# Reading mutations in a nanobody against a HEPN domain protein

The target is a HEPN domain-containing protein from Thermoprotei, possibly a single domain of it. All structures here are modeled rather than measured, so read every effect on binding as a prediction.

Target sequence: MELISKGEESFELAKMSMEKGVYWLVCFLSHQSVELVAKGKLYIKAGSFPFTHNICTLIRLLGNPSQEVLDACEFLNPHYTASRYSQMDYYSKNTAELCMRNAEVILSWLKTL

Starting nanobody (VHH), numbered sequentially: QVQLQESGGGLVQPGGSLRLSCAASGFTFSDAAMRWYRQAPGEEREFVAFISSSGRIANYADSVKGRFTISRDNGKNTLYLQMNSLKPEDTAVYFCVANDYDGDPSWGQGTQVTVSS

Structure prediction before any mutation:
């Protein structure tokens, strides 16, 4: 319950970060939104969740995600680490939009669970 | 260790085509999603294209949609970028990128693409 709410709040903050042009943060928060919602759903389903940031792992534990959802998590996964390190200074508005779109794909699927 | 080597860049006239290749080693290529990025002089690196590990799904930056095609051959550990209808604004160093889920991305050395008359 609390994790899911924090995940949803993280996505709202990603939208605000987009408006402010803080594109690395859009991608970080998009990843974190999916991670937290997925962990919350796993906790409800199984009473626990793995301590990982790999959202593809979390999603596969929750059920039979579509190929669209699996491809979206592959897009989003690297942005947990990459968004925070200066060596990867590639966060444009277009990349941030793709982060949000792929997060929305996964979040919509998570709502059906 | 991860090694990525781009090739196929060069000088081309506007409207022309190039095919970039990226030879990959040091990891299980078929388990990794791959990306192309580019960097023009004085600009930040920008996303170009993404392909899932299976090769089934690709995403593109709006600026290259319909002109560029990302593909992969998991049997040859090679990533491709077919660039058609090239424009002067496509001039950049193009990078092959493999990201680990919890690690720093691995970048190739880049290959120069120059579009001018």
């Amino acid at each position: 319950m609390e994790l899911i709410s924090k995940g949803e709040e993280s996505f709202e903050l990603a939208k605000m970060s987009m408006e402010k042009g803080v594109y690395w943060l859009v991608c970080f928060l998009s990843h974190q939104s999916v991670e937290l919602v997925a962990k919350g759903k796993l906790y409800i389903k199984a009473g626990s969740f793995p301590f990982t940031h790999n959202i593809c792992t979390l999603i596969r534990l929750l059920g039979n995600p579509s190929q669209e959802v699996l491809d979206a998590c592959e897009f989003l996964n690297p942005h947990y680490t990459a968004s925070r390190y200066s060596q990867m200074d590639y966060y444009s508005k277009n990349t941030a939009e793709l982060c949000m779109r792929n997060a929305e794909v996964i979040l919509s699927w998570l709502k059906t669970l | 260790q991860v090694q990525l080597q781009e090739s196929g860049g060069g000088l081309v006239q506007p409207g022309g085509s190039l095919r970039l290749s990226c030879a990959a080693s040091g990891f299980t290529f078929s388990d990794a999603a791959m990306r192309w990025y580019r960097q023009a002089p004085g600009e930040e690196r920008e996303f170009v294209a993404f392909i899932s590990s299976s090769g089934r799904i690709a995403n593109y930056a709006d600026s290259v949609k319909g002109r560029f095609t990302i593909s992969r051959d998991n049997g040859k550990n090679t990533l491709y970028l077919q660039m058609n209808s090239l424009k002067p604004e496509d001039t950049a160093v193009y990078f092959c990128v493999a990201n680990d889920y919890d690690g720093d991305p691995s970048w190739g050395q880049g290959t120069q693409v120059t579009v001018s008359s």

The nanobody sits across a largely helical surface. In CDR2, S52 and S53 hydrogen-bond to target D71 and E74 respectively, while F50 rests against target E74 and F75. Binder R56, I57 and N59 meet target Q67, D71 and L98 in turn. CDR1's R35 bonds to the target's F75 backbone. CDR3 brings N99 against target P78 and Y101 against target N54 and N77, and framework W107 touches target M88.

Each mutant is built from and compared with the running best, initially this design.

## S54N and G103S

What follows from pairing S54N in CDR2 with G103S in CDR3?

Prediction: The mutant underperforms in silico. Binder S54 originally grazes target Q67 and D71, and G103 grazes target T81. The mutant cannot be placed reliably, so its contacts are unknown and neither mutation can be singled out.

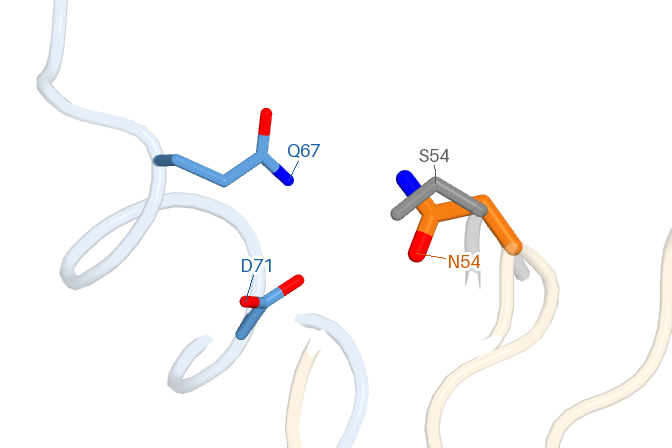
S54N beside target Q67 and D71, with the old side chain gray, the new one orange and target residues blue. The close-ups each come from a single predicted structure, whose polar contacts are dashed; the text follows the consensus of the predictions, so the two can differ.

## N99L and D102T

How does CDR3 respond to N99L together with D102T?

Prediction: Predicted affinity holds about steady. Leucine keeps the contact with target P78 and adds M88. Binder D102 only brushes target T52 and H53, whereas T102 bonds through its backbone to target T81. These additions bring no net gain, so the starting design stays.

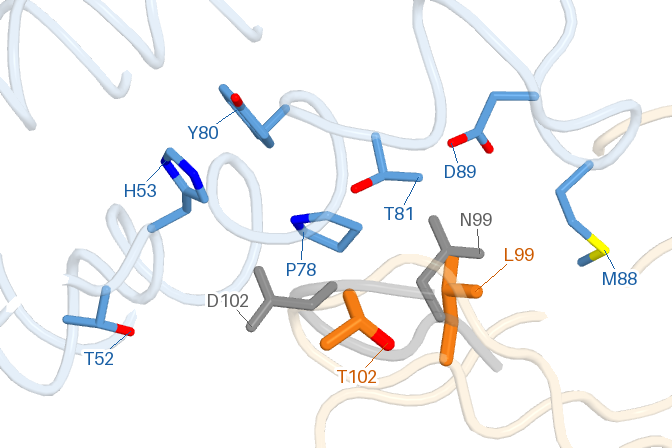
N99L and D102T with target residues including T52, H53, P78, T81 and M88.

## S53A

What happens when S53A removes a hydroxyl from CDR2?

Prediction: Predicted affinity falls sharply. Serine bonds to target E74 through both backbone and side chain, and the alanine mutant has no dependable placement. Alanine's methyl cannot donate a hydrogen bond, which suggests that the hydroxyl helps anchor the loop on this carboxylate.

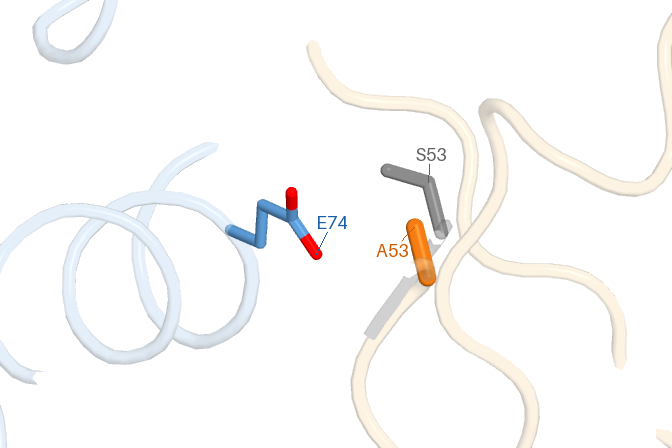
S53A beside target E74.

## S54D

How does an acid fare in CDR2, through S54D?

Prediction: It underperforms badly in silico. Serine lies at the edge of target Q67 and D71, and with aspartate the binding geometry becomes uncertain. Repulsion from D71 is a plausible cause, though no trustworthy structure confirms it.

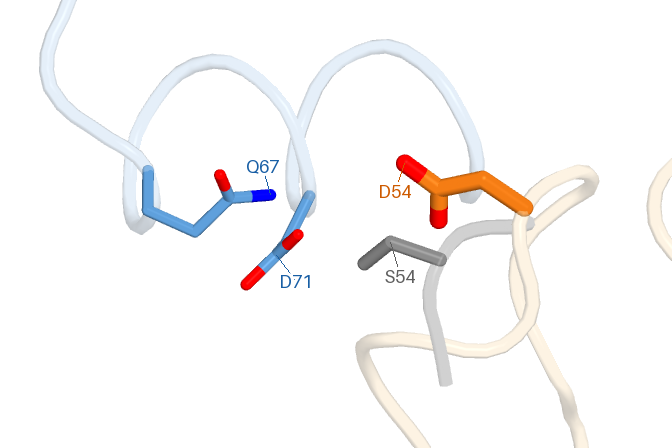
S54D near target Q67 and D71.

## F50L and G103S

What comes of F50L in CDR2 alongside G103S in CDR3?

Prediction: Predicted affinity falls. Binder F50 covers target E74 and F75, while G103 skims target T81. The mutant's position is unresolved. Leucine may cover that surface less well than a flat ring, but G103S, shared with the underperforming S54N mutant, could also be responsible.

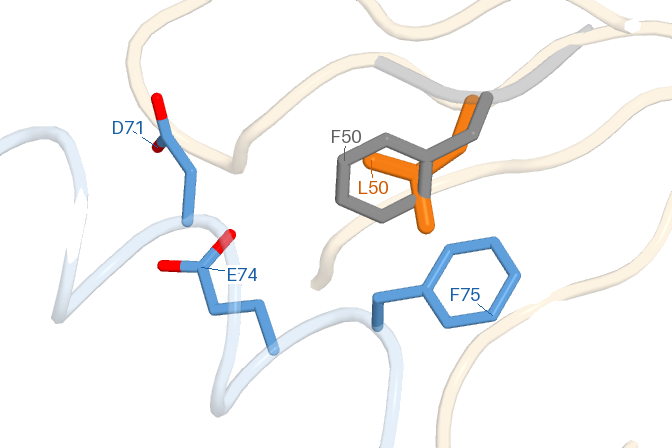
F50L with target D71, E74 and F75.

## P105A

What does P105A do in CDR3?

Prediction: Predicted affinity is essentially unchanged. Neither proline nor alanine touches the target consistently, and the loop apparently tolerates losing proline's rigidity. The starting design remains the running best.

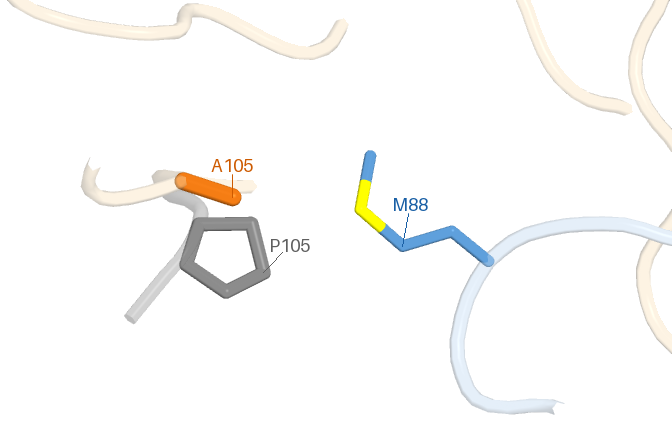
P105A near target M88, with the old binder laid onto the new pose.

## S53N and N99I

How do S53N in CDR2 and N99I in CDR3 perform together?

Prediction: The pair underperforms in silico. N53 rests against target E74 without serine's hydrogen bonds, and I99 only grazes target P78. The whole binder shifts: S52 leaves target D71 to bond with E74, F50 trades target E74 for P78, and F47 meets target Y90. Disturbed CDR2 anchoring may explain the loss, but the mutations are not separated here.

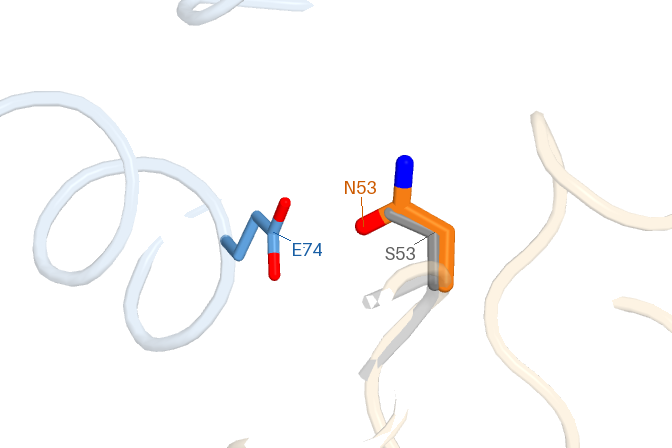
S53N beside target E74, with the old binder laid onto the new pose.

## D31E and I57L

What is the effect of D31E in CDR1 plus I57L in CDR2?

Prediction: Predicted affinity rises, and this mutant becomes the running best. Binder D31 has no lasting contact, while the longer E31 just reaches target E74. Leucine lies against target D71, as isoleucine does. Such similar contacts do not explain the gain or reveal which mutation provides it.

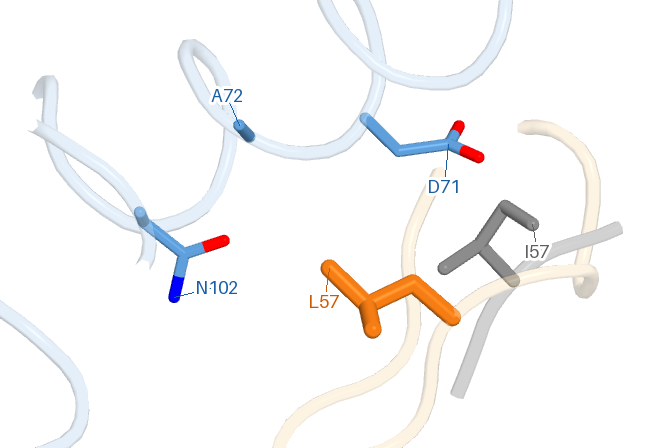
I57L with target D71, A72 and N102.

## N99I

What does N99I do on its own in CDR3?

Prediction: It outperforms the running best in silico and is carried forward. In this background, asparagine only skims target E74 and P78, whereas isoleucine settles against P78 and M88. A nonpolar side chain plausibly suits their hydrocarbon surfaces. Context seems to matter, since the earlier mutants with leucine or isoleucine here, each carrying another mutation, bring no gain.

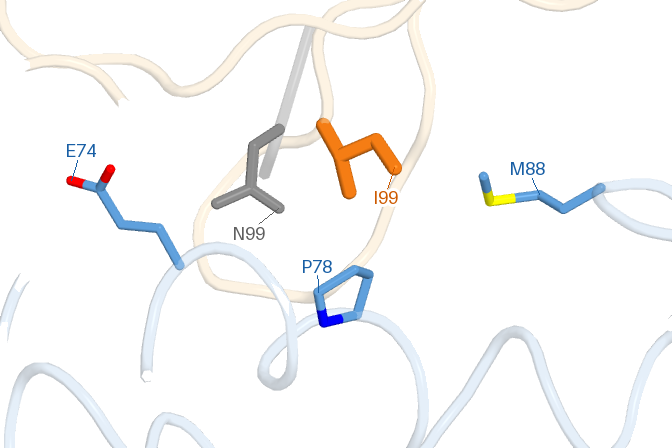
N99I among target E74, P78 and M88.

## G103N

How does the binder respond to G103N in CDR3?

Prediction: Predicted affinity stays about level. Glycine now lightly touches target P78 and M88, and asparagine finds no steady partner, although binder Y101 gains contact with target N77. The mutation is not kept.

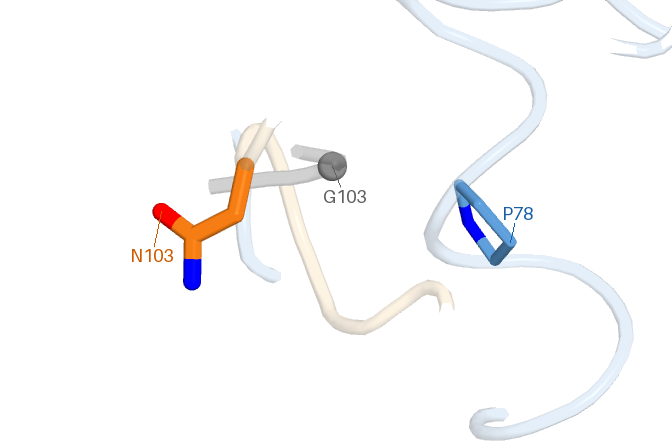
G103N near target P78.

## F50Y and S53T

What results from the conservative CDR2 mutations F50Y and S53T?

Prediction: Predicted affinity falls steeply. Tyrosine keeps contact with target F75 and bonds to its backbone, but loses phenylalanine's contact with E74. Threonine preserves serine's bonds to target E74 and also presses against it. Elsewhere, binder Y101 gains target N77, but A33 loses target E74, and N59 loses its contact with target F75 and bond to N102. The added bulk may unsettle neighboring residues, though either mutation could be the cause.

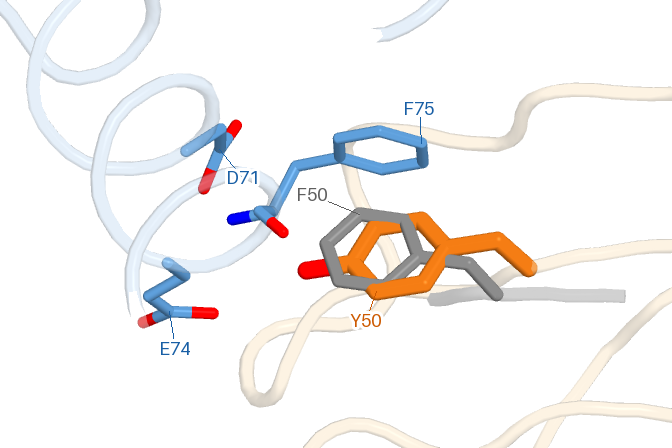
F50Y with target D71, E74 and F75.

## A33S, Y101R and G103N

What happens when A33S in CDR1 joins Y101R and G103N in CDR3?

Prediction: The triple mutant outperforms in silico and becomes the running best. S33 keeps alanine's contact with target E74. Where tyrosine only brushes target N54 and N77, R101 bonds through its backbone to N54. N103 exchanges glycine's faint contacts for a close fit against target N77 and a bond to its backbone. Binder F47 also gains target F75. Since G103N alone is neutral, its partners may help position it, or may supply the gain themselves.

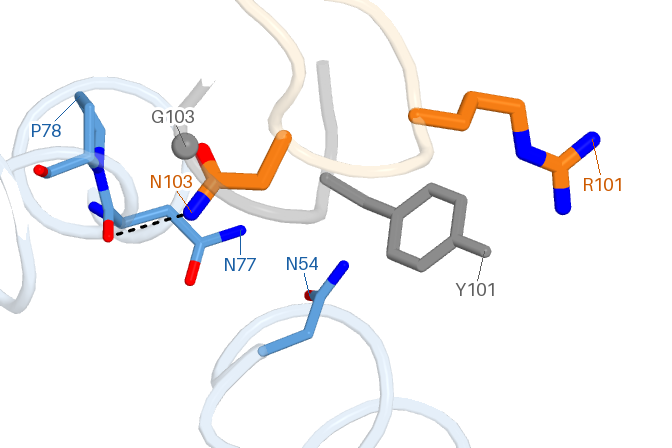
Y101R and G103N with target N54, N77 and P78.

## R56S and P105A

How does R56S in CDR2 fare with P105A in CDR3?

Prediction: Predicted affinity rises, and both mutations are kept. Arginine lies against target Q67, whereas S56 hydrogen-bonds to target D71, and binder S54 gains a bond to Q67. Position 105 still makes no steady contact. Given P105A's earlier neutral result, R56S is the likelier contributor, perhaps because a short side chain lets the loop's hydroxyls approach the helix.

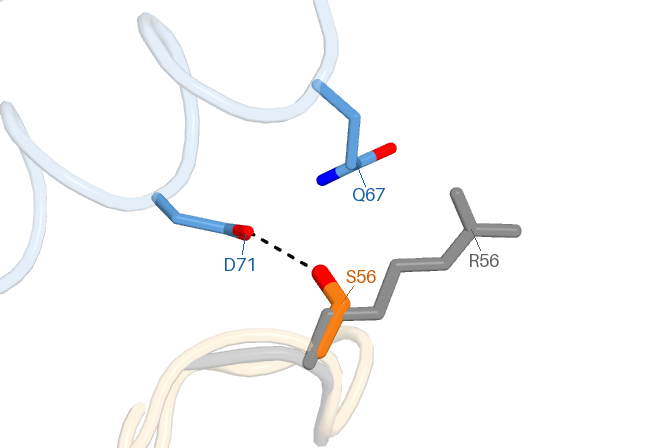
R56S beside target Q67 and D71.

## S53N, S54R and D102S

What follows from S53N and S54R in CDR2 with D102S in CDR3?

Prediction: This combination underperforms in silico and is dropped. N53 retains the bonds to target E74 and also leans against it. Binder S54 bridges target Q67 and D71, but arginine engages only Q67, despite a charge that complements D71. Binder position 102 grazes target N54 either way. The lost D71 bond may matter, although no mutation is isolated.

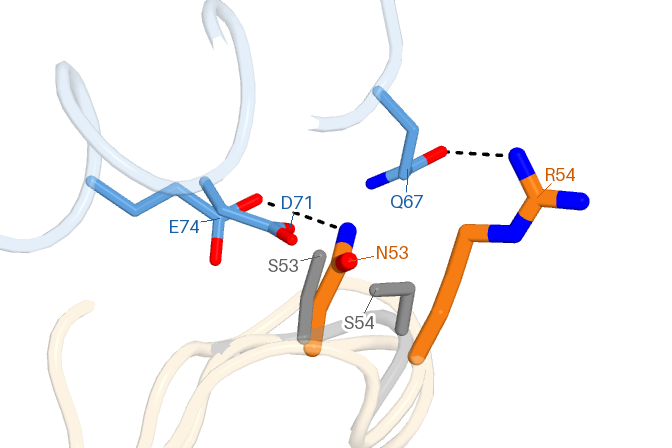
S53N and S54R with target Q67, D71 and E74.

## S52L, L57F and N103D

What do S52L and L57F in CDR2 do together with N103D in CDR3?

Prediction: Predicted affinity falls a long way. In the running best, S52 bonds to target D71, L57 lies against it, and N103 bonds to the target's N77 backbone. The mutant yields no credible arrangement. Leucine and aspartate lack the original side-chain donors, and phenylalanine adds bulk, so any of the three could contribute.

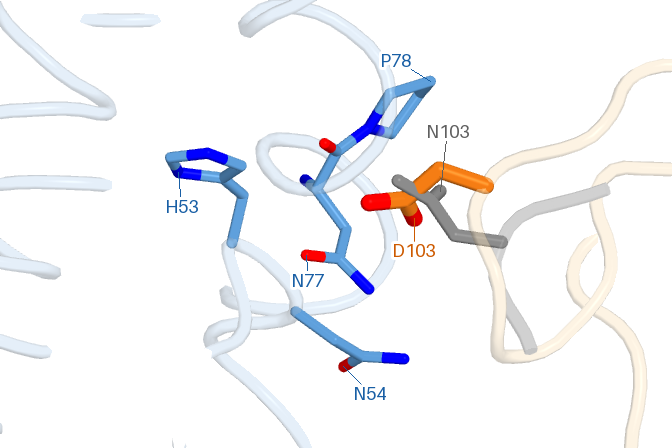
N103D near target H53, N54, N77 and P78, with the mutant laid onto the earlier design's pose.

## N59G

What happens when N59G removes a CDR2 side chain?

Prediction: The mutant underperforms in silico and is not kept. Asparagine fits against target F75 and L98 and bonds to N102, while glycine retains only a trace of contact with L98. Framework contacts vanish too: binder E44 with target Y90, F47 with F75, and W107 with M88. N59 therefore seems to help seat the wider interface.

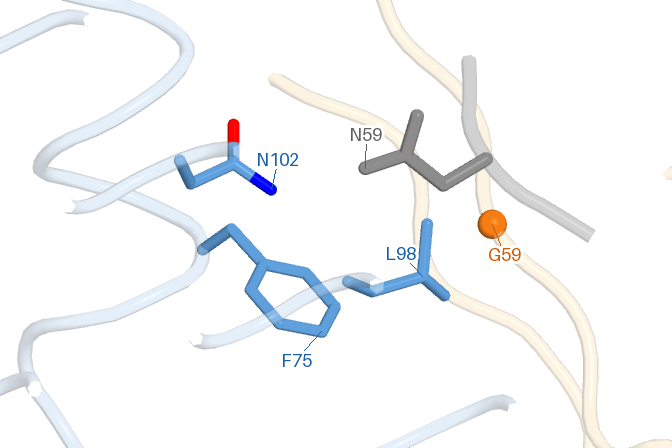
N59G with target F75, L98 and N102.

## The final design

The overall best carries D31E, A33S, R56S, I57L, N99I, Y101R, G103N and P105A. It far outperforms the start in silico, with a confidently modeled interface.

Final sequence: QVQLQESGGGLVQPGGSLRLSCAASGFTFSEASMRWYRQAPGEEREFVAFISSSGSLANYADSVKGRFTISRDNGKNTLYLQMNSLKPEDTAVYFCVAIDRDNDASWGQGTQVTVSS

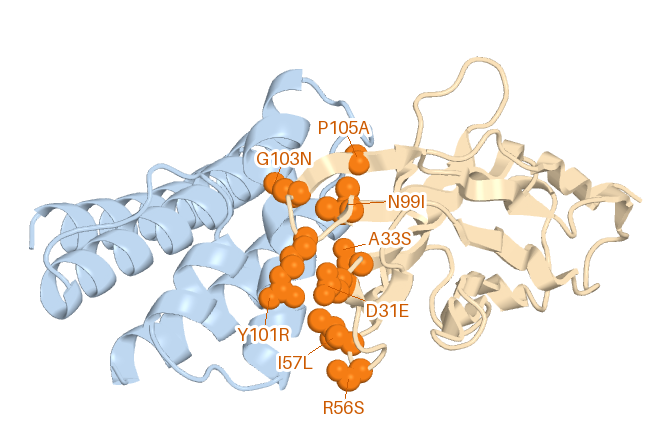
The final complex, with the target pale blue, the binder pale orange and side chains that differ from the start as orange spheres.

## What this target wants from a binder

The predictions favor small hydrogen-bond donors facing target Q67, D71 and E74, supplied by serines at binder positions 52, 53, 54 and 56. The clearest evidence is at 53 and 54, where losing the hydroxyl or introducing an acid, respectively, sharply lowers predicted affinity.

Around target F75, L98 and N102, they favor binder F50 and N59, supported by framework F47. Target P78 and M88 suit nonpolar contact from binder I99, with W107 also against M88. At the polar edge, binder R101 and N103 bond to target N54 and N77, a pairing favored only as part of a combined mutant. Framework Y37, E44 and R45 extend the interface along the target's M88 to Y90 loop.

The predictions argue against removing N59's side chain, and against extra bulk at binder positions 50 and 52 to 54, though bulk is mostly tested in combinations. Like charges remain close, with binder D62, K65 and R101 near target E97, R101 and R60 respectively, and relieving them is untested. Above all, the predictions favor new contacts that leave the neighboring ones intact.